# Side-chain edits in a minibinder against the probable Fe(2+)-trafficking protein

The target is the probable Fe(2+)-trafficking protein.

Target sequence: MTATFNPQANTVFCRKYQQDLPKMPHPPFPNKKGQELQETVSEKAWKEWLEQQTMLINENHLSMLDPKAKQFLTEQRDKFLDNEDYERAQGWTPES

Starting binder sequence: NPLPGESPAEFRRRKARETVLKMVDIRVLQEGDEPVDDEDAVESTLFNLEGFPASARRAGVRRLRRLLAERRARAAQ

Predicted starting complex, target first:
Amino acid sequence: MTATFNPQANTVFCRKYQQDLPKMPHPPFPNKKGQELQETVSEKAWKEWLEQQTMLINENHLSMLDPKAKQFLTEQRDKFLDNEDYERAQGWTPES
Amino acid sequence: NPLPGESPAEFRRRKARETVLKMVDIRVLQEGDEPVDDEDAVESTLFNLEGFPASARRAGVRRLRRLLAERRARAAQ
Repeated sequence: MTATFNPQANTVFCRKYQQDLPKMPHPPFPNKKGQELQETVSEKAWKEWLEQQTMLINENHLSMLDPKAKQFLTEQRDKFLDNEDYERAQGWTPES
Repeated sequence: NPLPGESPAEFRRRKARETVLKMVDIRVLQEGDEPVDDEDAVESTLFNLEGFPASARRAGVRRLRRLLAERRARAAQ
């Protein structure tokens, strides 16, 4: 029933943008956390997080050999998705 | 920074491959030990790698399959 009333098909209420936006076509992780993210985070917000994650990996020289890299990126992801004070968008001047 | 003689396109491809492999490694660490279907993992990874060069995406998928096989073997103990 509900699947036919949404002409945009597969939208979610994105917690970051607080509006209905296109859903990720696949969970970003193939587990329960990935399904949770798919249902609460839009494709747009996730792609933006991936760009932020790329910068963090490169700027901090992160590697898989360092378990702190996982924790740091997980914490930064949660801050980014919740619109908290993460290291980039909230911390830079709006005049740019 | 580009290496001497490296074009901007070559620089972007080299950095893209490095980033993709790190993303795959981090993703597997973040997933933990929960069993997953390999093809679902590949599809979600390719979604996350949308926009990266094809050669980098292929390297990423190959590394993902290797890491998942290793994780599956560990989880089966």

All structures described here, and all effects on binding drawn from them, are computed predictions rather than measurements.

## 1. Glu43Trp

Glu43Trp, in the binder's second helix, leaves predicted binding essentially unchanged. The glutamate rests against target His26, whereas the tryptophan only grazes that loop residue, so its large ring finds little surface to cover. The starting sequence remains the template, the best design so far and the one on which the next edit is made.

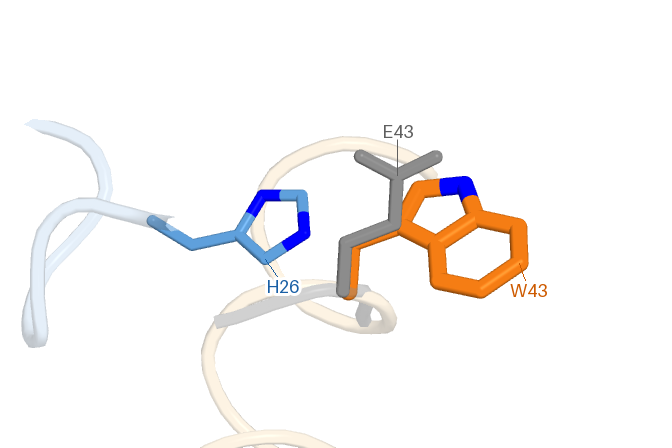
Glu43Trp beside target His26, with the old side chain in gray, the new one in orange and the target in blue. The close-ups each come from a single predicted structure, whose polar contacts are dashed; a bond that most other predictions lack is treated as absent in the text.

## 2. Ile26Phe

Ile26Phe, in the first helix, gives a predicted gain. Isoleucine contacts target Leu73, while phenylalanine keeps that partner and also reaches Ile57 and the loop residues Leu62, Ser63 and Met64. The flat ring probably fits this largely nonpolar site better than the branched side chain does. Although binder Glu31 loses contact with target Phe29, the design becomes the template.

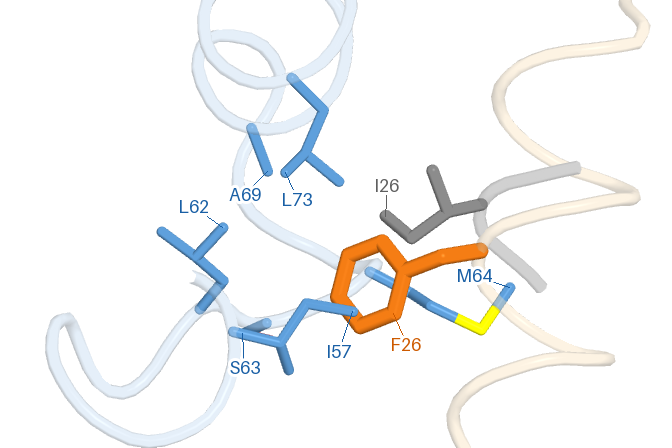
Ile26Phe among target Ile57, Leu62, Ser63, Met64, Ala69 and Leu73.

## 3. Phe26Tyr

With Phe26Tyr, the modelled interface deteriorates. Tyrosine retains most of the ring's neighbors and forms hydrogen bonds to the backbone of target Leu62 and Ser63, but it no longer lies against Met64. Those bonds may not repay the cost of removing water from the hydroxyl and accommodating it at the loop. The template keeps Phe26.

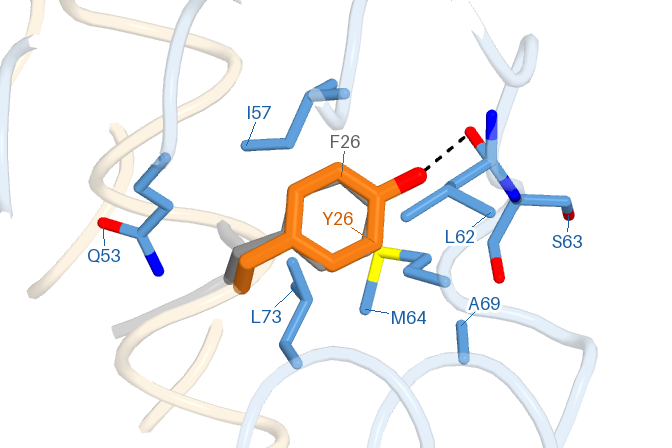
Phe26Tyr with target Ile57, Leu73 and the loop from Leu62 to Met64.

## 4. Glu43Phe

Glu43Phe is computed to be unfavorable. The glutamate's contact with target His26 dwindles to a marginal one with phenylalanine. Tryptophan gives up the same contact without a penalty, so the contacts do not explain why the two aromatic residues fare differently. The edit is not retained.

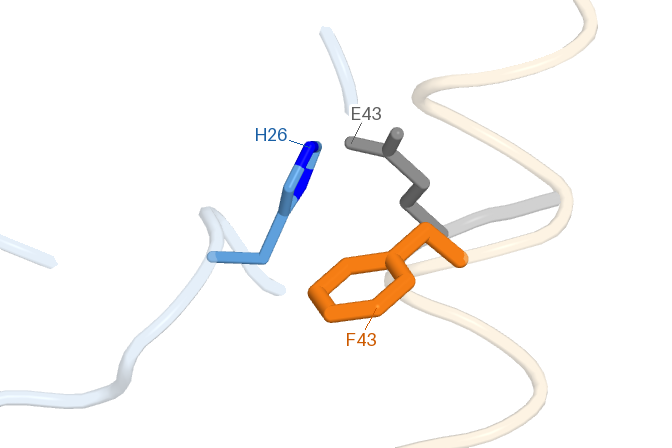
Glu43Phe next to target His26.

## 5. Asp25Leu

A predicted loss follows from Asp25Leu in the first helix. Both side chains lie against target Met64, so the more hydrophobic leucine acquires no new partner. Elsewhere, binder Asn48 gains contact with target Pro28, and binder Gln30 parts from target Phe29. These shifts may contribute, but they establish no clear cause. Asp25 stays.

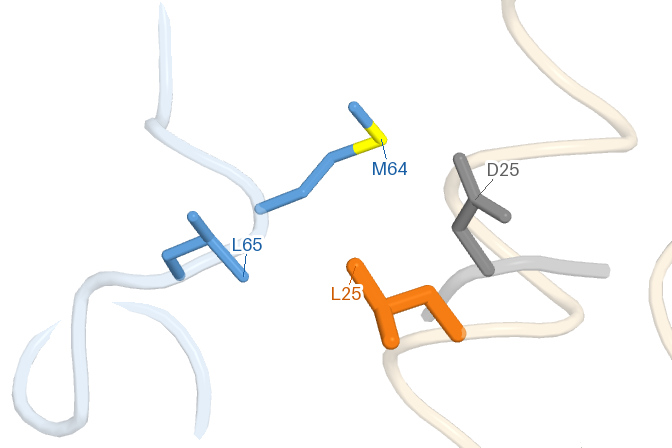
Asp25Leu alongside target Met64 and Leu65.

## 6. Phe26Arg

Phe26Arg produces a large predicted loss. Phenylalanine sits among target Ile57, Leu62, Ser63, Met64 and Leu73, but the arginine design cannot be placed reliably, so its contacts are unknown. A plausible inference is that this mostly nonpolar site tolerates a charged, strongly hydrated group very poorly. The template is unchanged.

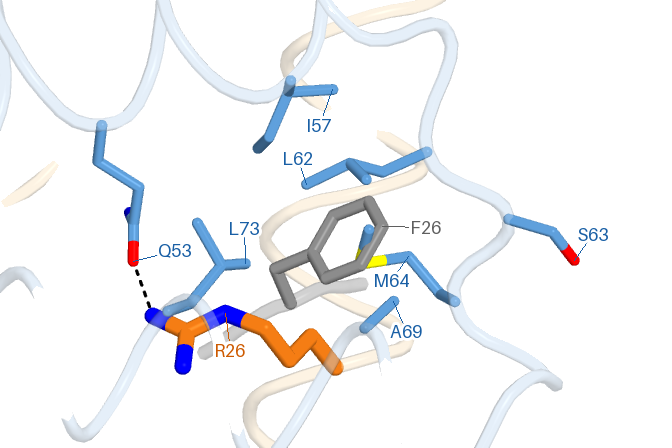
Phe26Arg at the target site that includes Ile57, Leu62, Met64 and Leu73.

## 7. Leu29Ile

Leu29Ile, in the first helix, is computed to be neutral. Leucine leans on target Lys70; isoleucine does the same, also meets Met64, and makes a hydrogen bond to Lys70 through its own backbone. The added contacts bring no evident advantage to this exchange of isomers, and the template keeps Leu29.

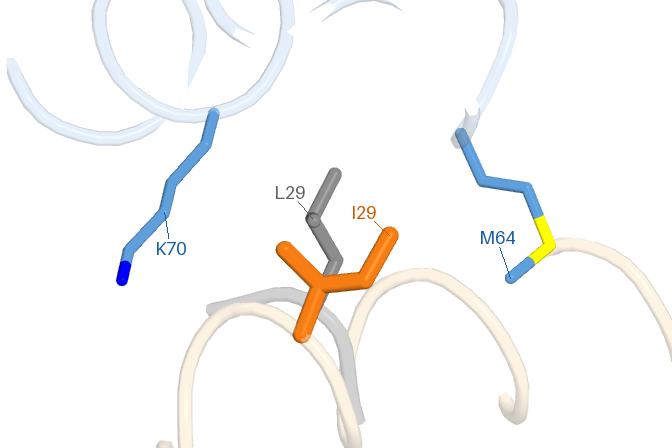
Leu29Ile near target Met64 and Lys70.

## 8. Ala41Phe

The modelled interface holds level with Ala41Phe in the second helix. Alanine scarcely reaches target Pro30, whereas phenylalanine settles against it. At the same time binder Glu31 loses its contact with that proline, suggesting that one interaction is merely traded for another. The edit is not carried forward.

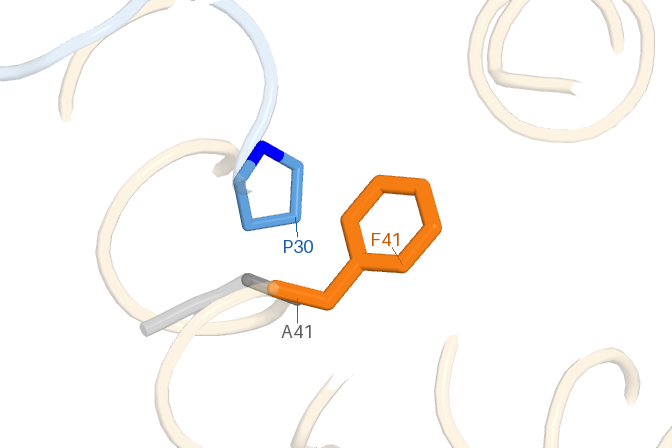
Ala41Phe beside target Pro30.

## 9. Phe47Leu

Phe47Leu, also in the second helix, results in a predicted loss. The phenylalanine spans target Met24, Pro25 and His26 in a loop and target Glu43, Trp46 and Lys47 in a helix, while leucine only brushes Pro25.

Binder Asn48 also loses its hydrogen bonds to target Trp46 and the Pro28 backbone, and binder Met23 leaves target Leu50. New contacts from binder Glu31 and Glu34 to target Phe29 and Asn31, respectively, do not compensate. The ring appears both to cover a broad surface and to help seat its neighbors, and it remains in the template.

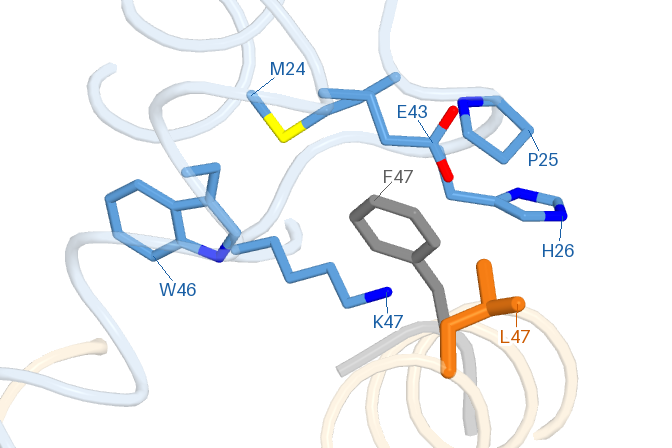
Phe47Leu with target Met24, Pro25, His26, Glu43, Trp46 and Lys47.

## 10. Asn48Phe

Asn48Phe makes no appreciable difference to predicted binding. This second-helix asparagine touches target Leu50 and forms hydrogen bonds to Trp46 and the backbone of Pro28. Phenylalanine makes nonpolar contact with all of these and with target Met24, which binder Phe47 now no longer meets. The added packing seems roughly to balance what is given up, and Asn48 is kept.

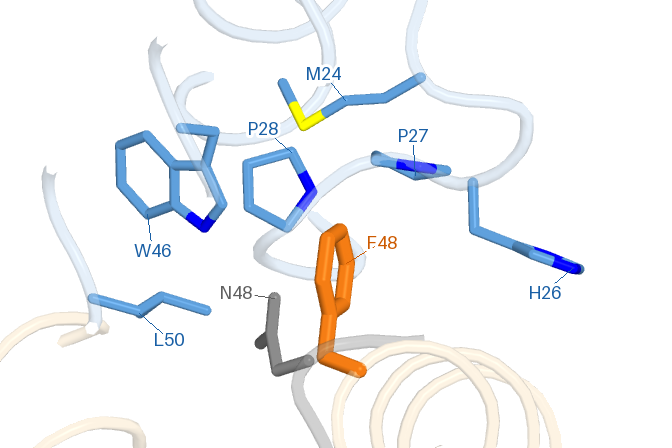
Asn48Phe among target residues including Met24, Pro28, Trp46 and Leu50.

## 11. Phe26Ala

Phe26Ala is predicted to perform about as well as the template. In place of the ring's extensive packing, alanine makes only glancing contact with target Gln53, Ile57, Met64 and Leu73. However, binder Leu29 now meets target Ala69, and binder Gln30 forms a hydrogen bond to target Gln53.

These neighboring gains may offset the missing ring. The result suggests that an ill-suited side chain costs more at this site than a small one. With no gain predicted, Phe26 stays.

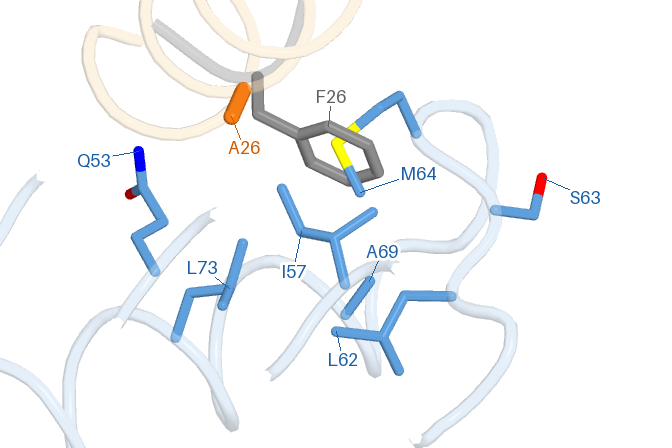
Phe26Ala facing target Gln53, Ile57, Met64, Ala69 and Leu73.

## 12. Glu31Leu

With Glu31Leu in the first helix, the modelled interface improves greatly. Both residues contact target Pro30, and the hydrogen bond from the binder backbone at this position to target Asn31 disappears. Binder Glu34, in the following loop, instead rests against Asn31 and forms a hydrogen bond with it.

Leucine is probably a better neighbor for the nonpolar proline ring than a carboxylate is, and the Glu34 interactions may add to the effect, although these modest changes only partly explain its size. The design, carrying Phe26 and Leu31, becomes the template.

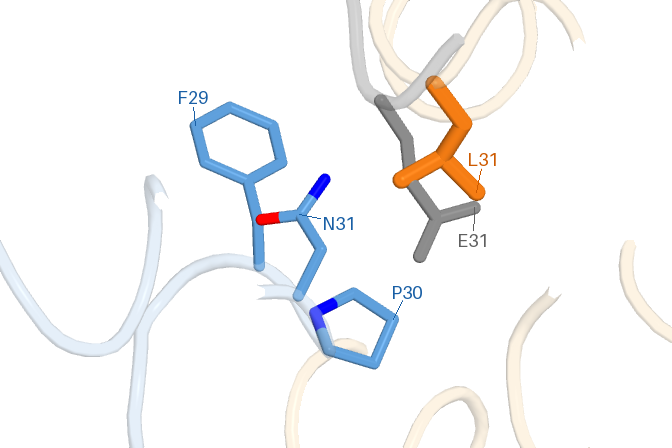
Glu31Leu at target Phe29, Pro30 and Asn31.

## 13. Arg27Phe

Arg27Phe, a helical turn from Leu31, is computed to be favorable. Arginine forms a hydrogen bond to the backbone of target Pro28; phenylalanine gives this up and lies against Phe29 and Pro30, whose rings are natural partners for an aromatic side chain.

Hydrogen bonds also appear from binder Gln30 to target Gln53 and Arg77, and from binder Ser44 to the backbone of target Pro27. The benefit may therefore combine local packing with better seating of both helices. Phe27 joins the template.

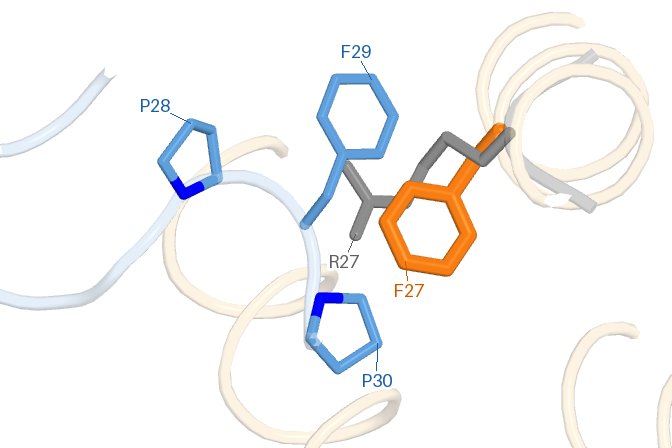
Arg27Phe along target Pro28, Phe29 and Pro30.

## 14. Ser44Thr

Ser44Thr, in the second helix, brings a predicted loss. Threonine preserves the serine's contacts with target Pro28 and Phe29 but lacks its hydrogen bond to the Pro27 backbone. The bond between binder Gln30 and target Arg77 is lost as well. So close to the loop, the extra methyl group may prevent the hydroxyl from orienting suitably. The template retains Ser44.

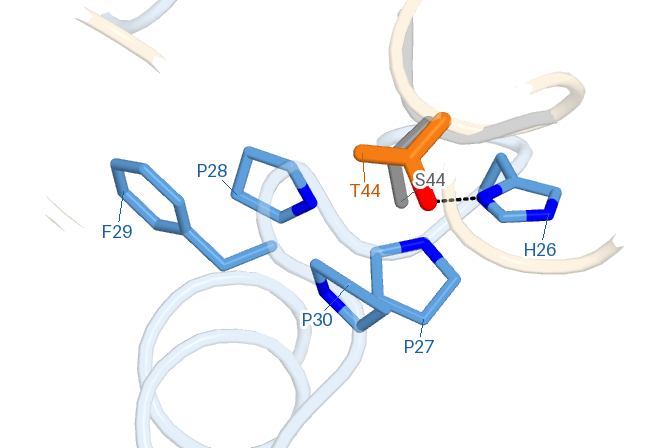
Ser44Thr beside the target loop from His26 to Pro30.

## 15. Glu43Arg

Neither a gain nor a loss is predicted for Glu43Arg. In this template the binder's glutamate is only just within reach of target His26, and arginine finds no persistent partner. Indifference to a reversal of charge is consistent with a position at the edge of the interface. The glutamate is kept.

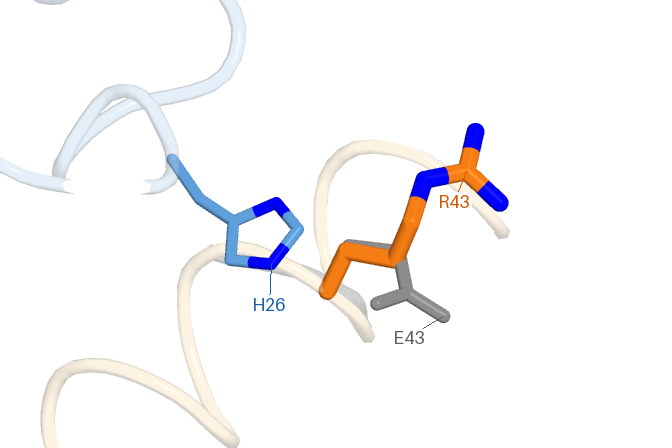
Glu43Arg shown with target His26.

## 16. Phe26Ile

Phe26Ile restores the starting residue, and the modelled interface deteriorates. Isoleucine here contacts target Gln53, Ile57 and Met64 but misses the ring's partners Leu62, Ser63 and Leu73, and binder Gln30 loses its hydrogen bond to target Arg77. The preference for phenylalanine over isoleucine thus persists alongside Phe27 and Leu31. Since alanine is tolerated in an earlier template, isoleucine's branched shape may matter more than its smaller size. Phe26 is retained.

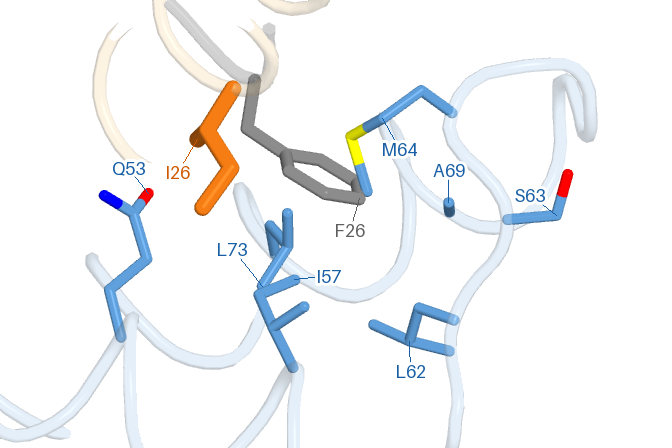
Phe26Ile among target Gln53, Ile57, Leu62, Ser63, Met64 and Leu73.

## 17. Leu29Asp

Leu29Asp leaves computed binding about where it is. Leucine contacts target Ala69 and Lys70 in this template, while aspartate keeps only Lys70 and forms a salt bridge with it.

Contacts also shift along the first helix. Binder Thr19 meets target Thr54 and forms a hydrogen bond to Asn58, while binder Lys22 exchanges its bond to Asn58 for contact with target Ile57. Binder Met23 and Phe26 part from target Leu50 and Ile57, respectively. The gains and losses appear to cancel, and the template stands.

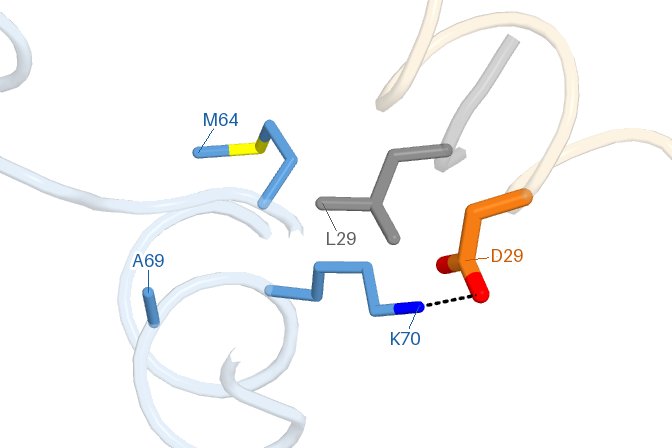
Leu29Asp with target Met64, Ala69 and Lys70.

## The final design and what the predictions favor

The best design overall is design 13, which combines Ile26Phe, Glu31Leu and Arg27Phe. It shows a large predicted gain over the starting binder, and its interface is modelled with confidence.

Final binder sequence: NPLPGESPAEFRRRKARETVLKMVDFFVLQLGDEPVDDEDAVESTLFNLEGFPASARRAGVRRLRRLLAERRARAAQ

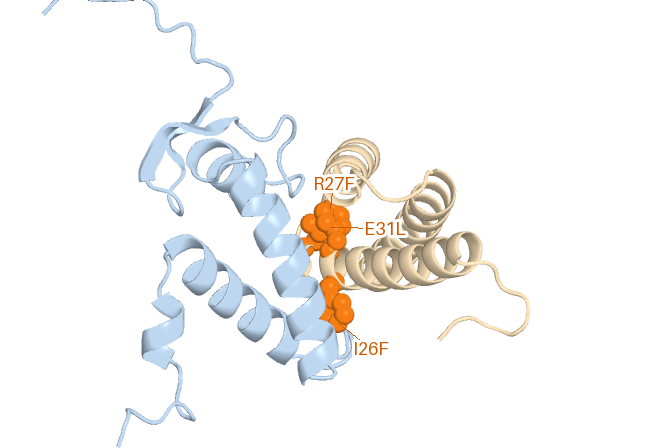
The whole final complex, with the target in pale blue, the binder in pale orange and the side chains from Ile26Phe, Arg27Phe and Glu31Leu as orange spheres.

The predictions favor a first helix that presents nonpolar side chains to two regions of the target. Binder Phe26 suits the site formed by target Ile57, Leu62, Met64 and Leu73, although alanine does about as well in the one template where it is tried. Binder Phe27 and Leu31 cover the target loop around Phe29 and Pro30, and both are preferred to the charged residues they replace, leucine by a large margin. Around them, binder Gln30 and Glu34 supply hydrogen bonds, whose contributions no edit tests directly.

On the second helix, the predictions favor an aromatic ring at binder position 47, bridging the target's loop and helix, and a small hydroxyl-bearing serine at position 44, within reach of the backbone of target Pro27. Binder position 48 accepts either hydrogen-bonding asparagine or nonpolar phenylalanine. Binder position 41 likewise tolerates phenylalanine, and position 29 in the first helix tolerates isoleucine or aspartate, all without benefit.

The binder residues that the predictions disfavor are, above all, arginine at position 26, followed by tyrosine or isoleucine there, leucine at 47 and threonine at 44. Added hydrophobicity is no general remedy, since leucine at 25 and phenylalanine at 43 are also computed to be unfavorable. The predicted gains come where a nonpolar side chain of suitable shape meets a nonpolar part of the target.